Editing a nanobody against a Stenotrophomonas Sel1 repeat-containing protein

A histidine set among phenylalanines and leucines marks the site studied here, a mostly helical surface on a Sel1 repeat-containing protein from Stenotrophomonas. The binder is a nanobody. All structures and binding effects are computational predictions, with no experimental measurement behind them.

Target sequence: MNLPTQMTTVFERLLNDGQITAALEHIRAHLDSDSGEAVFLAAHLSISGETSEVFEEHSIRQLRAAAAKSYAPAILQLGMRYLFGDSVEIDVARAATCFKSAAEAGYPPAMYEYGLALLHGKGVKQARTEARAWIRRAAEGGDETAQEFVLAYGLMHAGD

Starting nanobody: QVQLVESGGGLVQAGGSLRLSCAASGYTRIIQSTGWYRQAPGKERELVAGIGSSSGSTYYADSVKGRFTISRDNAKNTVYLQMNSLKPEDTAVYYCAAKSLLLPSTKYWGQGTQVTVSS

Backbone model:
């Protein structure tokens, strides 16, 4: 499973309602079956009394494990960490590779990030026409940030 | 639940300053980034400034660069927008929005705070 399912929607709703234990129970069987989506969701749960350092150590490990299972949101988030050096050394080329992989898997937020990387030549050779095509696909796929970008810069009209 | 509450809007003369606050509550660990948007009557809503929750990286629209500063206070789960050298064209409803790490295609939105800059 490369993209978010109803599992993520339910998990986020439970977190938003303050139901941390229920959120964990919701994904438990899928953790037992080693689901990339479930592992990715677990990367965002903190244990009561846990220090930031302990949480971050477990979180990055689970993020890498979910990405290794081709779960596109995990690949995107790992790419963002390489882009900004968040718990890893900055590596803009690896960031762009992550964005591309997740974008090709059909994940609209990654299409947007890969499009930006191409637009600015960040970690990848600049390619403005390809960049606009990826951002338009992201917008058509429901990514609100990409939709706003297209509206502000006229990409929707240009890519018709 | 993650909720965003804006405050700090008001009426100010051109050249003046305001500081907007966006207080987040709920399970804020899933917040990837927070942005300030504005919408003037009859215009499209536009992103004004943004800040990453983990990286602290910032974005500014060209129309506000050098005048507006976005910042965050992690202890208070609050993002600020310091607006200096205000102009009448900055008049708008200002909205705070946050992207989820889990479902980043859609955003959590605040209810907005009015900023009015008089000549």
């Amino acid at each position: 499973m490369n993209l978010p399912t109803q599992m993520t929607t339910v998990f986020e709703r439970l977190l938003n309602d303050g139901q941390i234990t229920a959120a964990l129970e919701h994904i438990r069987a899928h953790l037992d079956s080693d689901s990339g989506e479930a592992v990715f969701l677990a990367a965002h749960l903190s244990i009561s009394g846990e220090t930031s350092e302990v949480f971050e150590e477990h979180s990055i490990r689970q993020l890498r494990a979910a990405a290794a299972k081709s779960y596109a949101p995990a690949i995107l988030q790992l790419g963002m960490r390489y882009l900004f050096g968040d718990s890893v050394e900055i590596d803009v080329a690896r960031a762009a590779t992550c964005f591309k992989s997740a974008a090709e898997a059909g994940y609209p937020p990654a299409m947007y990030e890969y499009g930006l990387a191409l637009l600015h030549g960040k970690g990848v050779k600049q390619a403005r026409t390809e960049a606009r095509a990826w951002i338009r696909r992201a917008a058509e796929g429901g990514d609100e940030t990409a939709q706003e970008f297209v509206l502000a810069y006229g990409l929707m009209h240009a890519g018709d | 639940q993650v909720q965003l509450v804006e405050s700090g809007g008001g009426l100010v003369q051109a050249g003046g300053s305001l500081r907007l606050s966006c207080a987040a509550s709920g399970y804020t660990r899933i917040i990837q980034s927070t942005g300030w948007y504005r919408q003037a009557p009859g215009k499209e809503r536009e992103l004004v400034a943004g800040i990453g929750s983990s990286s602290g990286s910032t974005y500014y629209a060209d129309s506000v660069k050098g005048r507006f500063t976005i910042s965050r206070d992690n202890a208070k789960n609050t993002v600020y927008l310091q607006m200096n050298s205000l102009k009448p064209e900055d008049t708008a409803v200002y909205y705070c929005a946050a992207k989820s790490l889990l479902l980043p295609s859609t955003k959590y939105w605040g209810q907005g705070t009015q900023v009015t800059v008089s000549s």

Residues are numbered sequentially along each chain, without an antibody numbering scheme. Initially, the binder's CDR1 loop lies near target Leu15 and Ile20, CDR2 meets target Phe84, and CDR3 stretches from target His44 to Glu148. Every edit is to the binder. Each variant is compared with the reference, the best design so far, beginning with the starting nanobody.

1. Ser54Asn + Ser55Asn + Ser105Leu + Tyr108Thr is predicted to bind better. In CDR3, Leu105 trades serine's hydrogen bond to target Asp143 for packing against that residue, Pro108 and Pro109, whose rings suit a nonpolar neighbour. This may offset the hydrogen bonds lost from position 54 to target Asp86 and from position 108 to target Glu12 and Asn16. Asn55 stays against target Phe84. All four edits enter the reference.

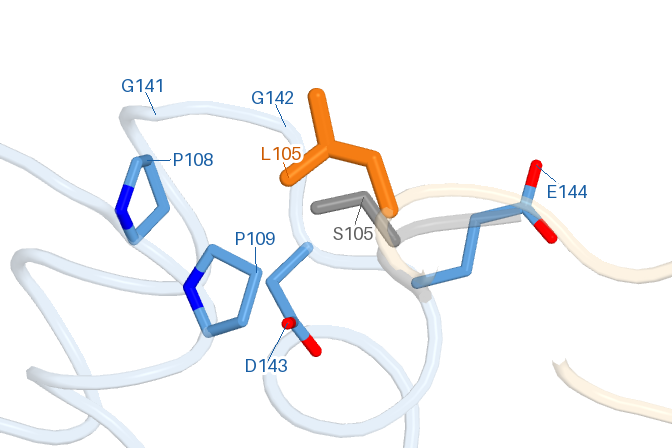
Ser105Leu near target Pro108, Pro109 and Asp143, with the old side chain gray, the new one orange and target residues blue. In every panel, a dashed line is a polar contact in that particular model; the text counts only contacts that most of the models share.

2. Ser100Asn + Leu105Asn is predicted to bind far worse. Asn100 keeps the hydrogen bond to target Glu12. Asn105 loses target Pro108 and lies against Pro109, Gly142 and Asp143, where its amide forms no hydrogen bond. Covering a polar group without a partner may be costly, although these modest changes hardly explain so large a drop. The reference stays.

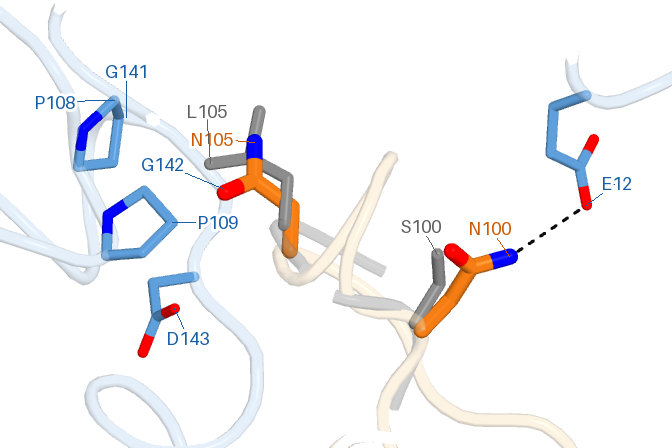
Leu105Asn and Ser100Asn with target Glu12, Pro108, Pro109 and Asp143.

3. With Tyr27Leu + Arg29Phe + Leu102Met, predicted binding is far worse, and the model cannot place the nanobody reliably. In the reference, Tyr27 covers target Leu15, Asn16 and Ile20 and hydrogen-bonds to the backbone of His44 and Ser46. Arg29 rests on target Ser46 and Phe55, while Leu102 nestles among target Phe11, Phe40, Leu41 and His44. Any of these fits could be disturbed, and no edit is kept.

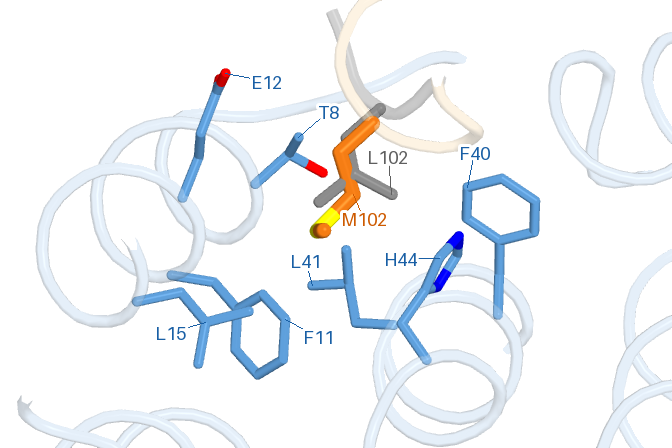
Leu102Met among target Phe11, Phe40, Leu41 and His44.

4. Tyr27Ile + Leu102Phe + Pro104Trp is predicted to bind far worse, with no dependable pose. Isoleucine lacks the ring and hydroxyl of Tyr27, phenylalanine may crowd the pocket around Leu102, and tryptophan replaces a compact proline lying on target Pro109. Hydrophobic character alone seems insufficient to preserve the fit. The reference is unchanged.

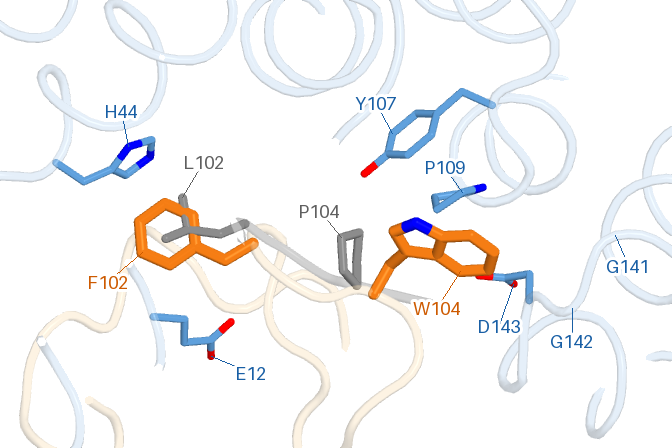
Leu102Phe and Pro104Trp near target His44, Tyr107 and Pro109.

5. Leu101Gly + Leu105Ile is predicted to bind far worse and leaves the binding position uncertain. Glycine removes the side chain that lay against target His44 and Gln77 and may loosen CDR3. Isoleucine branches closer to the backbone than leucine, which could strain the backbone hydrogen bond to target Glu144. Both edits are dropped.

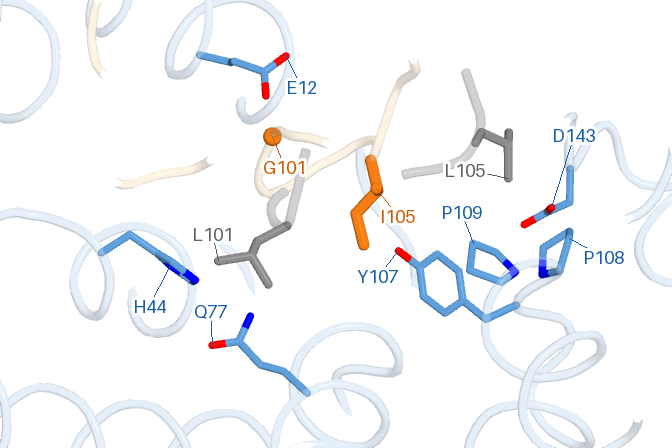
Leu105Ile and Leu101Gly, laid onto the earlier pose, near target His44, Gln77 and Pro109.

6. Ile30Leu + Leu105Ser is predicted to bind better. In CDR1, Leu30 keeps target Glu12 and His44 and also reaches Leu15, a natural hydrophobic partner. The restored Ser105 gives up the target prolines but regains its hydrogen bond to Asp143, so leucine is apparently dispensable there. Binder Asn55 and Leu101 also gain hydrogen bonds, to target Phe84 and Gln77 respectively. This variant becomes the reference.

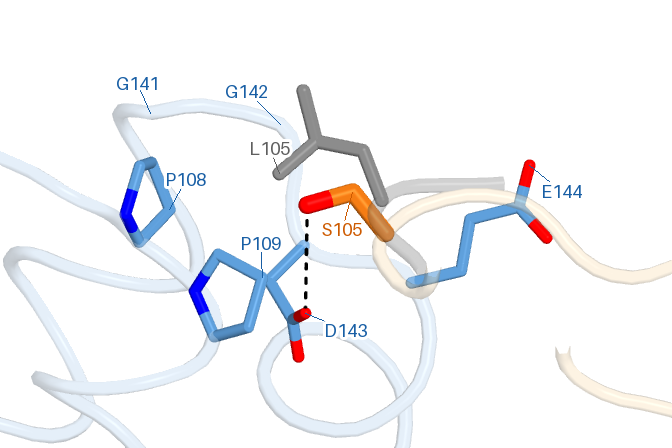
Leu105Ser beside target Pro108, Pro109, Asp143 and Glu144.

7. For Leu102Asn + Ser105His, the prediction is far worse binding, without a credible complex. Asparagine is close to leucine in size but brings a polar amide to the largely oily pocket at target Phe11, Phe40 and Leu41. Histidine puts a ring where serine bonded to target Asp143. Either could be responsible, and the reference stands.

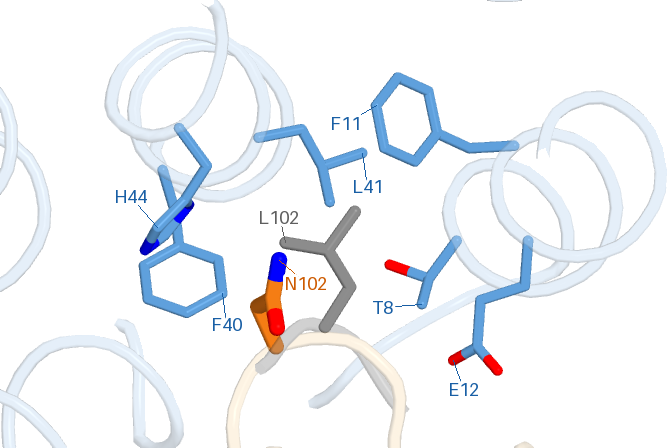
Leu102Asn among target Phe11, Phe40, Leu41 and His44.

8. Ser100Asn + Leu103Arg + Ser105Asn + Thr106Lys is predicted to bind worse. Arg103 and Lys106 form salt bridges with target Glu12 and Glu144 respectively, and Asn100 still bonds to Glu12. However, position 103 loses target Thr9, and position 105 loses its hydrogen bond to target Asp143. Exposed salt bridges compete with water and may repay too little. The variant is set aside.

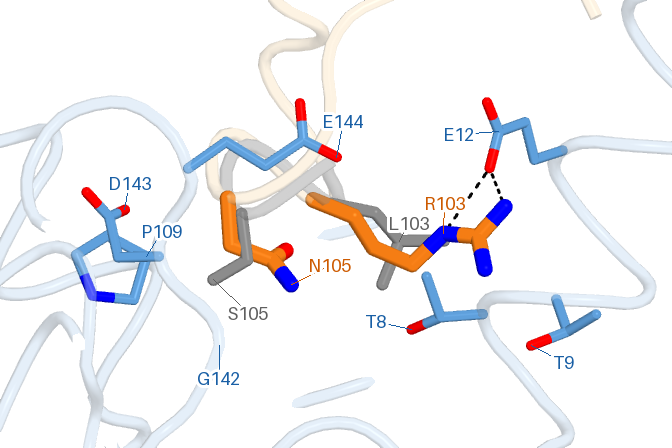
Ser105Asn and Leu103Arg with target Thr9, Glu12, Pro109 and Asp143.

9. Tyr27Asn + Ser57Lys + Leu101Tyr is predicted to bind worse. The short Asn27 retains only target Leu15, losing tyrosine's wider packing and hydrogen bonds. Tyr101 still touches target Gln77 but loses the backbone bond to it and the contact with His44. Lys57 lies on target Phe84 as serine did. The losses at 27 and 101 are the likelier causes, and the reference holds.

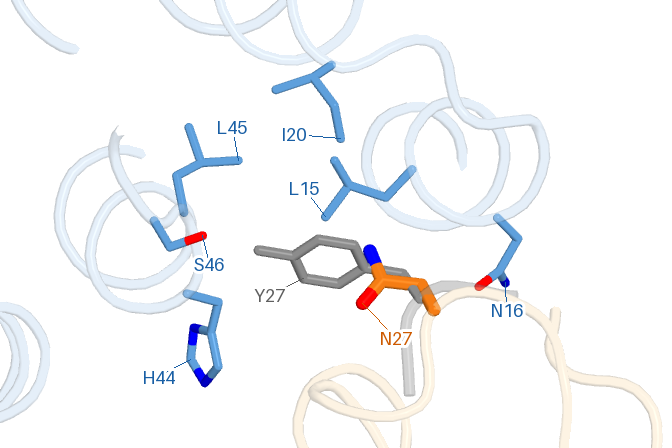
Tyr27Asn near target Leu15, Asn16, Ile20 and His44.

10. Leu102Gly + Pro104Leu + Lys107Leu is predicted to bind far worse, and no trustworthy pose emerges. Glycine would leave the pocket at target Phe40 empty. Leu104 removes a backbone constraint beside target Tyr107 and Pro109, and Leu107 cannot form lysine's salt bridge with target Glu148. Their effects cannot be separated, and none is carried forward.

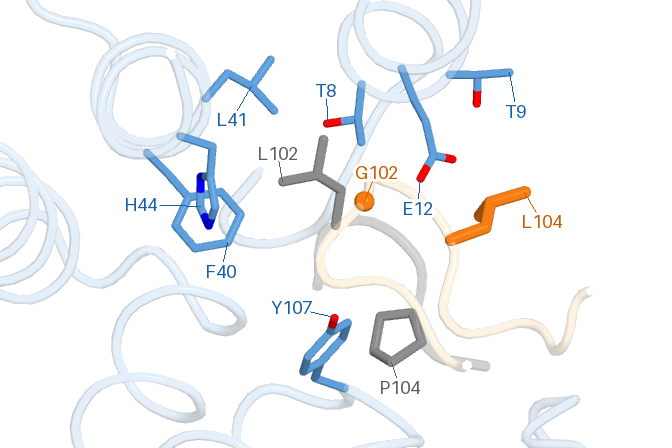
Leu102Gly and Pro104Leu, laid onto the earlier pose, near target Phe40, Leu41, His44 and Tyr107.

11. With Gly52Trp + Asn55Ser + Lys107Leu, the nanobody is predicted to bind better. Trp52 gives CDR2 a broad ring against target Met80 and Phe84, where glycine had no steady contact. Ser55 stays on Phe84 without asparagine's hydrogen bond. Leu107 loses lysine's bonds to target Thr145 and Glu148 but packs against Glu144, while binder framework residues Arg45 and Trp109 take up Glu148 through a salt bridge and packing. These gains plausibly outweigh the losses, which include the bonds from binder Tyr27 to target His44 and Ser46. This is the new reference.

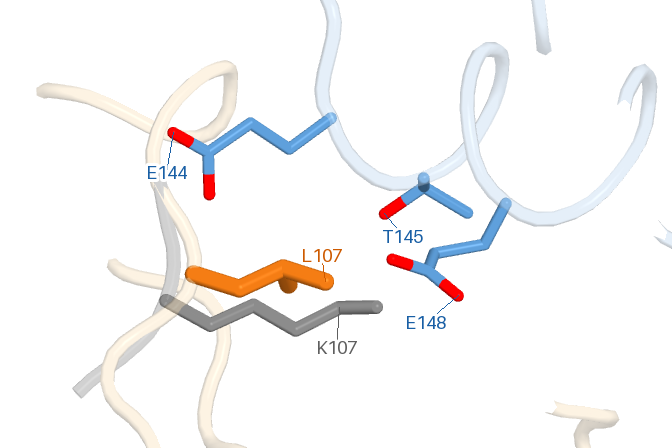
Lys107Leu beside target Glu144, Thr145 and Glu148.

12. Tyr27Phe + Leu107Lys is predicted to bind worse. Phe27 keeps tyrosine's current contacts with target Leu15, Asn16 and Ile20. Lys107 recovers its bonds to target Thr145 and Glu148, but binder Arg45 and Trp109 lose Glu148. Leucine may therefore help by leaving that glutamate to the framework, although the missing hydroxyl at 27 could also matter. The reference is retained.

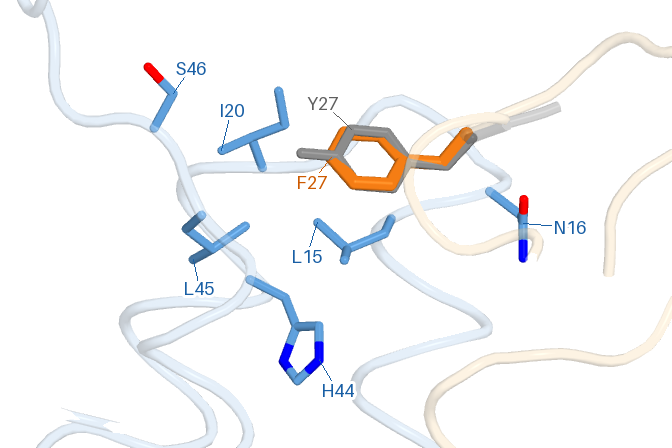
Tyr27Phe against target Leu15, Asn16 and Ile20.

13. Tyr27His + Leu101Asp + Leu103Ala + Ser105Gly is predicted to bind worse. His27 holds only target Leu15, Asp101 keeps target His44 but loses Gln77, and Ala103 leaves target Thr8 and merely grazes Glu12. Gly105 preserves the backbone bond to target Glu144. Thinner packing probably outweighs a new salt bridge from binder Lys99 to target Glu113, and the edits are discarded.

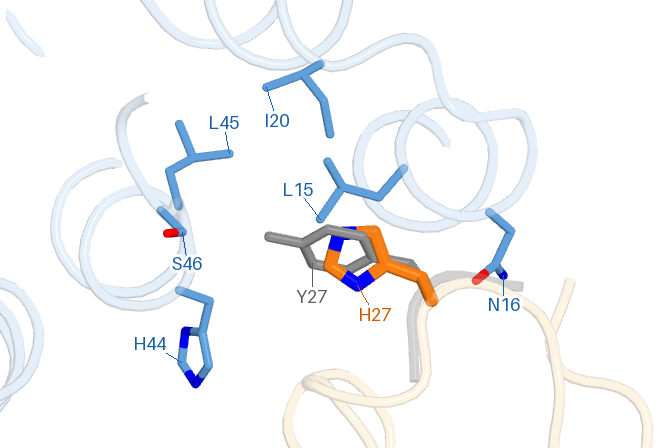
Tyr27His near target Leu15, Asn16 and Ile20.

14. Ser100Asn + Ser105Gly is predicted to bind about as well as the reference. Asn100 maintains the hydrogen bond to target Glu12, and the bond from position 105 to target Glu144 needs only backbone atoms. Both edits seem tolerated, which points toward their companions in earlier setbacks. With no gain, the reference stays.

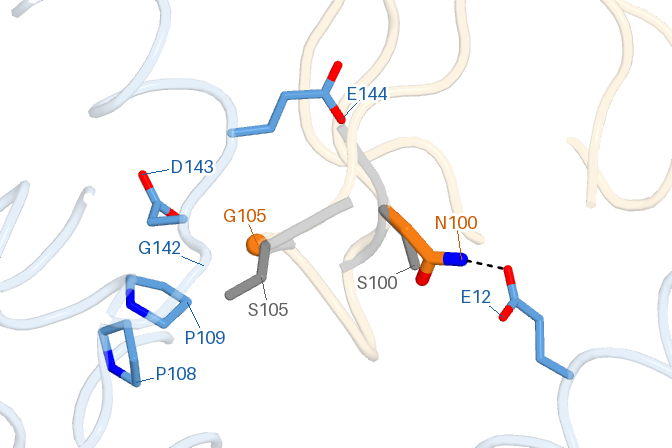
Ser105Gly and Ser100Asn with target Glu12, Asp143 and Glu144.

15. Predicted binding is far worse for Leu102Trp + Pro104Ile, which yields no convincing placement. Tryptophan is probably too large for leucine's niche among target Phe11, Phe40, Leu41 and His44. Isoleucine lacks the ring that lay on target Tyr107 and Pro109 and may have shaped CDR3. Neither edit is adopted.

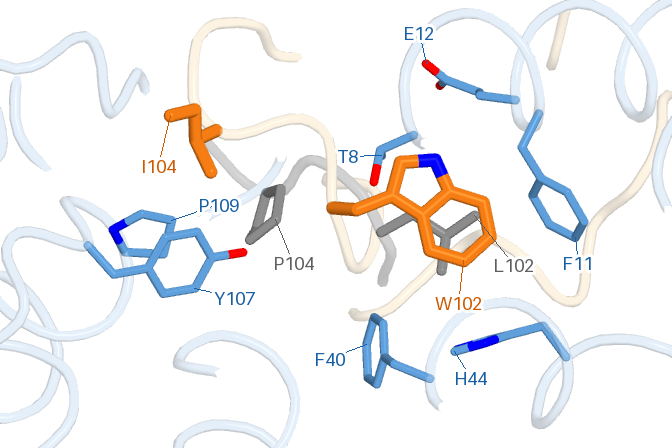
Leu102Trp and Pro104Ile near target Phe11, Phe40, His44 and Tyr107.

16. Tyr27Leu + Leu101Ile + Leu107Arg is predicted to bind far worse. Leu27 loses target Ile20 and the backbone bond to Asn16, while Ile101 exchanges target Gln77 for Phe40. Arg107 forms a salt bridge with target Glu148, but binder Tyr37 stops packing there, and binder Glu44 leaves target Leu151. The new charge pair seemingly cannot offset such widespread losses. The reference remains.

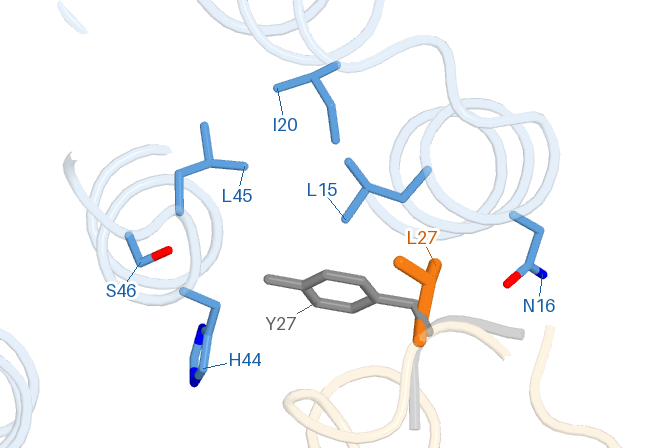
Tyr27Leu near target Leu15, Asn16 and Ile20.

17. Leu30His + Lys99Leu + Leu103Lys + Pro104Arg is predicted to bind far worse, with the pose unresolved. Polar or charged groups replace the side chains that packed on target Leu15 and His44 (position 30), Thr8 (103), and Tyr107 and Pro109 (104). Leu99 cannot make lysine's hydrogen bond to target Thr145. No single cause stands out, and the reference is kept.

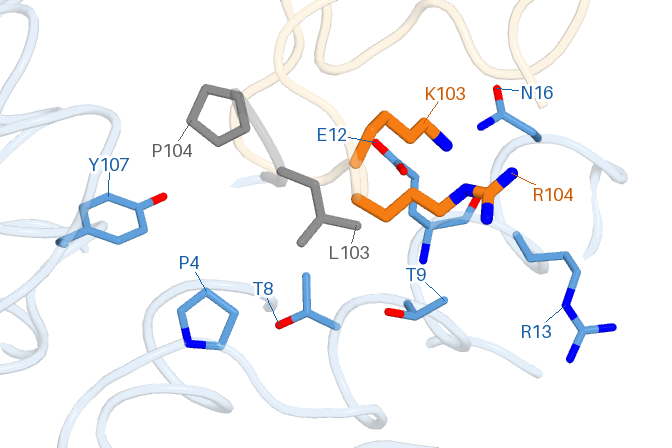
Pro104Arg and Leu103Lys, laid onto the earlier pose, near target Thr8, Glu12 and Tyr107.

The best design is variant 11, carrying Ile30Leu + Gly52Trp + Ser54Asn + Lys107Leu + Tyr108Thr relative to the start. It is predicted to bind far better than the starting nanobody, and its interface is modelled with confidence.

Final nanobody: QVQLVESGGGLVQAGGSLRLSCAASGYTRLIQSTGWYRQAPGKERELVAGIWSNSGSTYYADSVKGRFTISRDNAKNTVYLQMNSLKPEDTAVYYCAAKSLLLPSTLTWGQGTQVTVSS

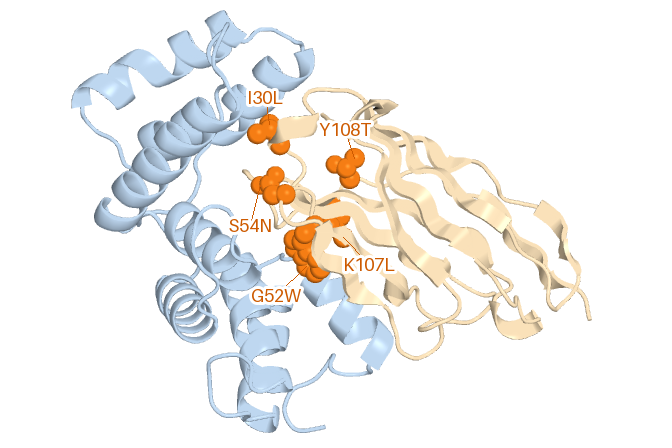
The final complex, with the target pale blue, the binder pale orange and side chains that differ from the start as orange spheres.

The predictions favor a binder that fits this target's nonpolar patches closely. In CDR3, that means Leu102 among target Phe11, Phe40, Leu41 and His44, Leu101 against target His44 and Gln77, Leu103 on target Thr8, and Pro104 on target Tyr107 and Pro109. In CDR1 and CDR2, they favor Tyr27 across target Leu15, Asn16 and Ile20, Leu30 beside target Leu15, and Trp52 on target Met80 and Phe84.

Around these, binder position 100 suits a small hydrogen-bonding partner for target Glu12, and 105 works with serine or glycine, bonding to target Glu144 through its backbone. Leucine at 107 appears to leave target Glu148 to the framework.

The predictions argue against replacing binder Leu102 or Pro104, since every such variant loses a reliable pose, and against shrinking Tyr27 or adding positive charges simply to meet the target's glutamates. Because every variant combines edits, these preferences are inferred from recurring patterns.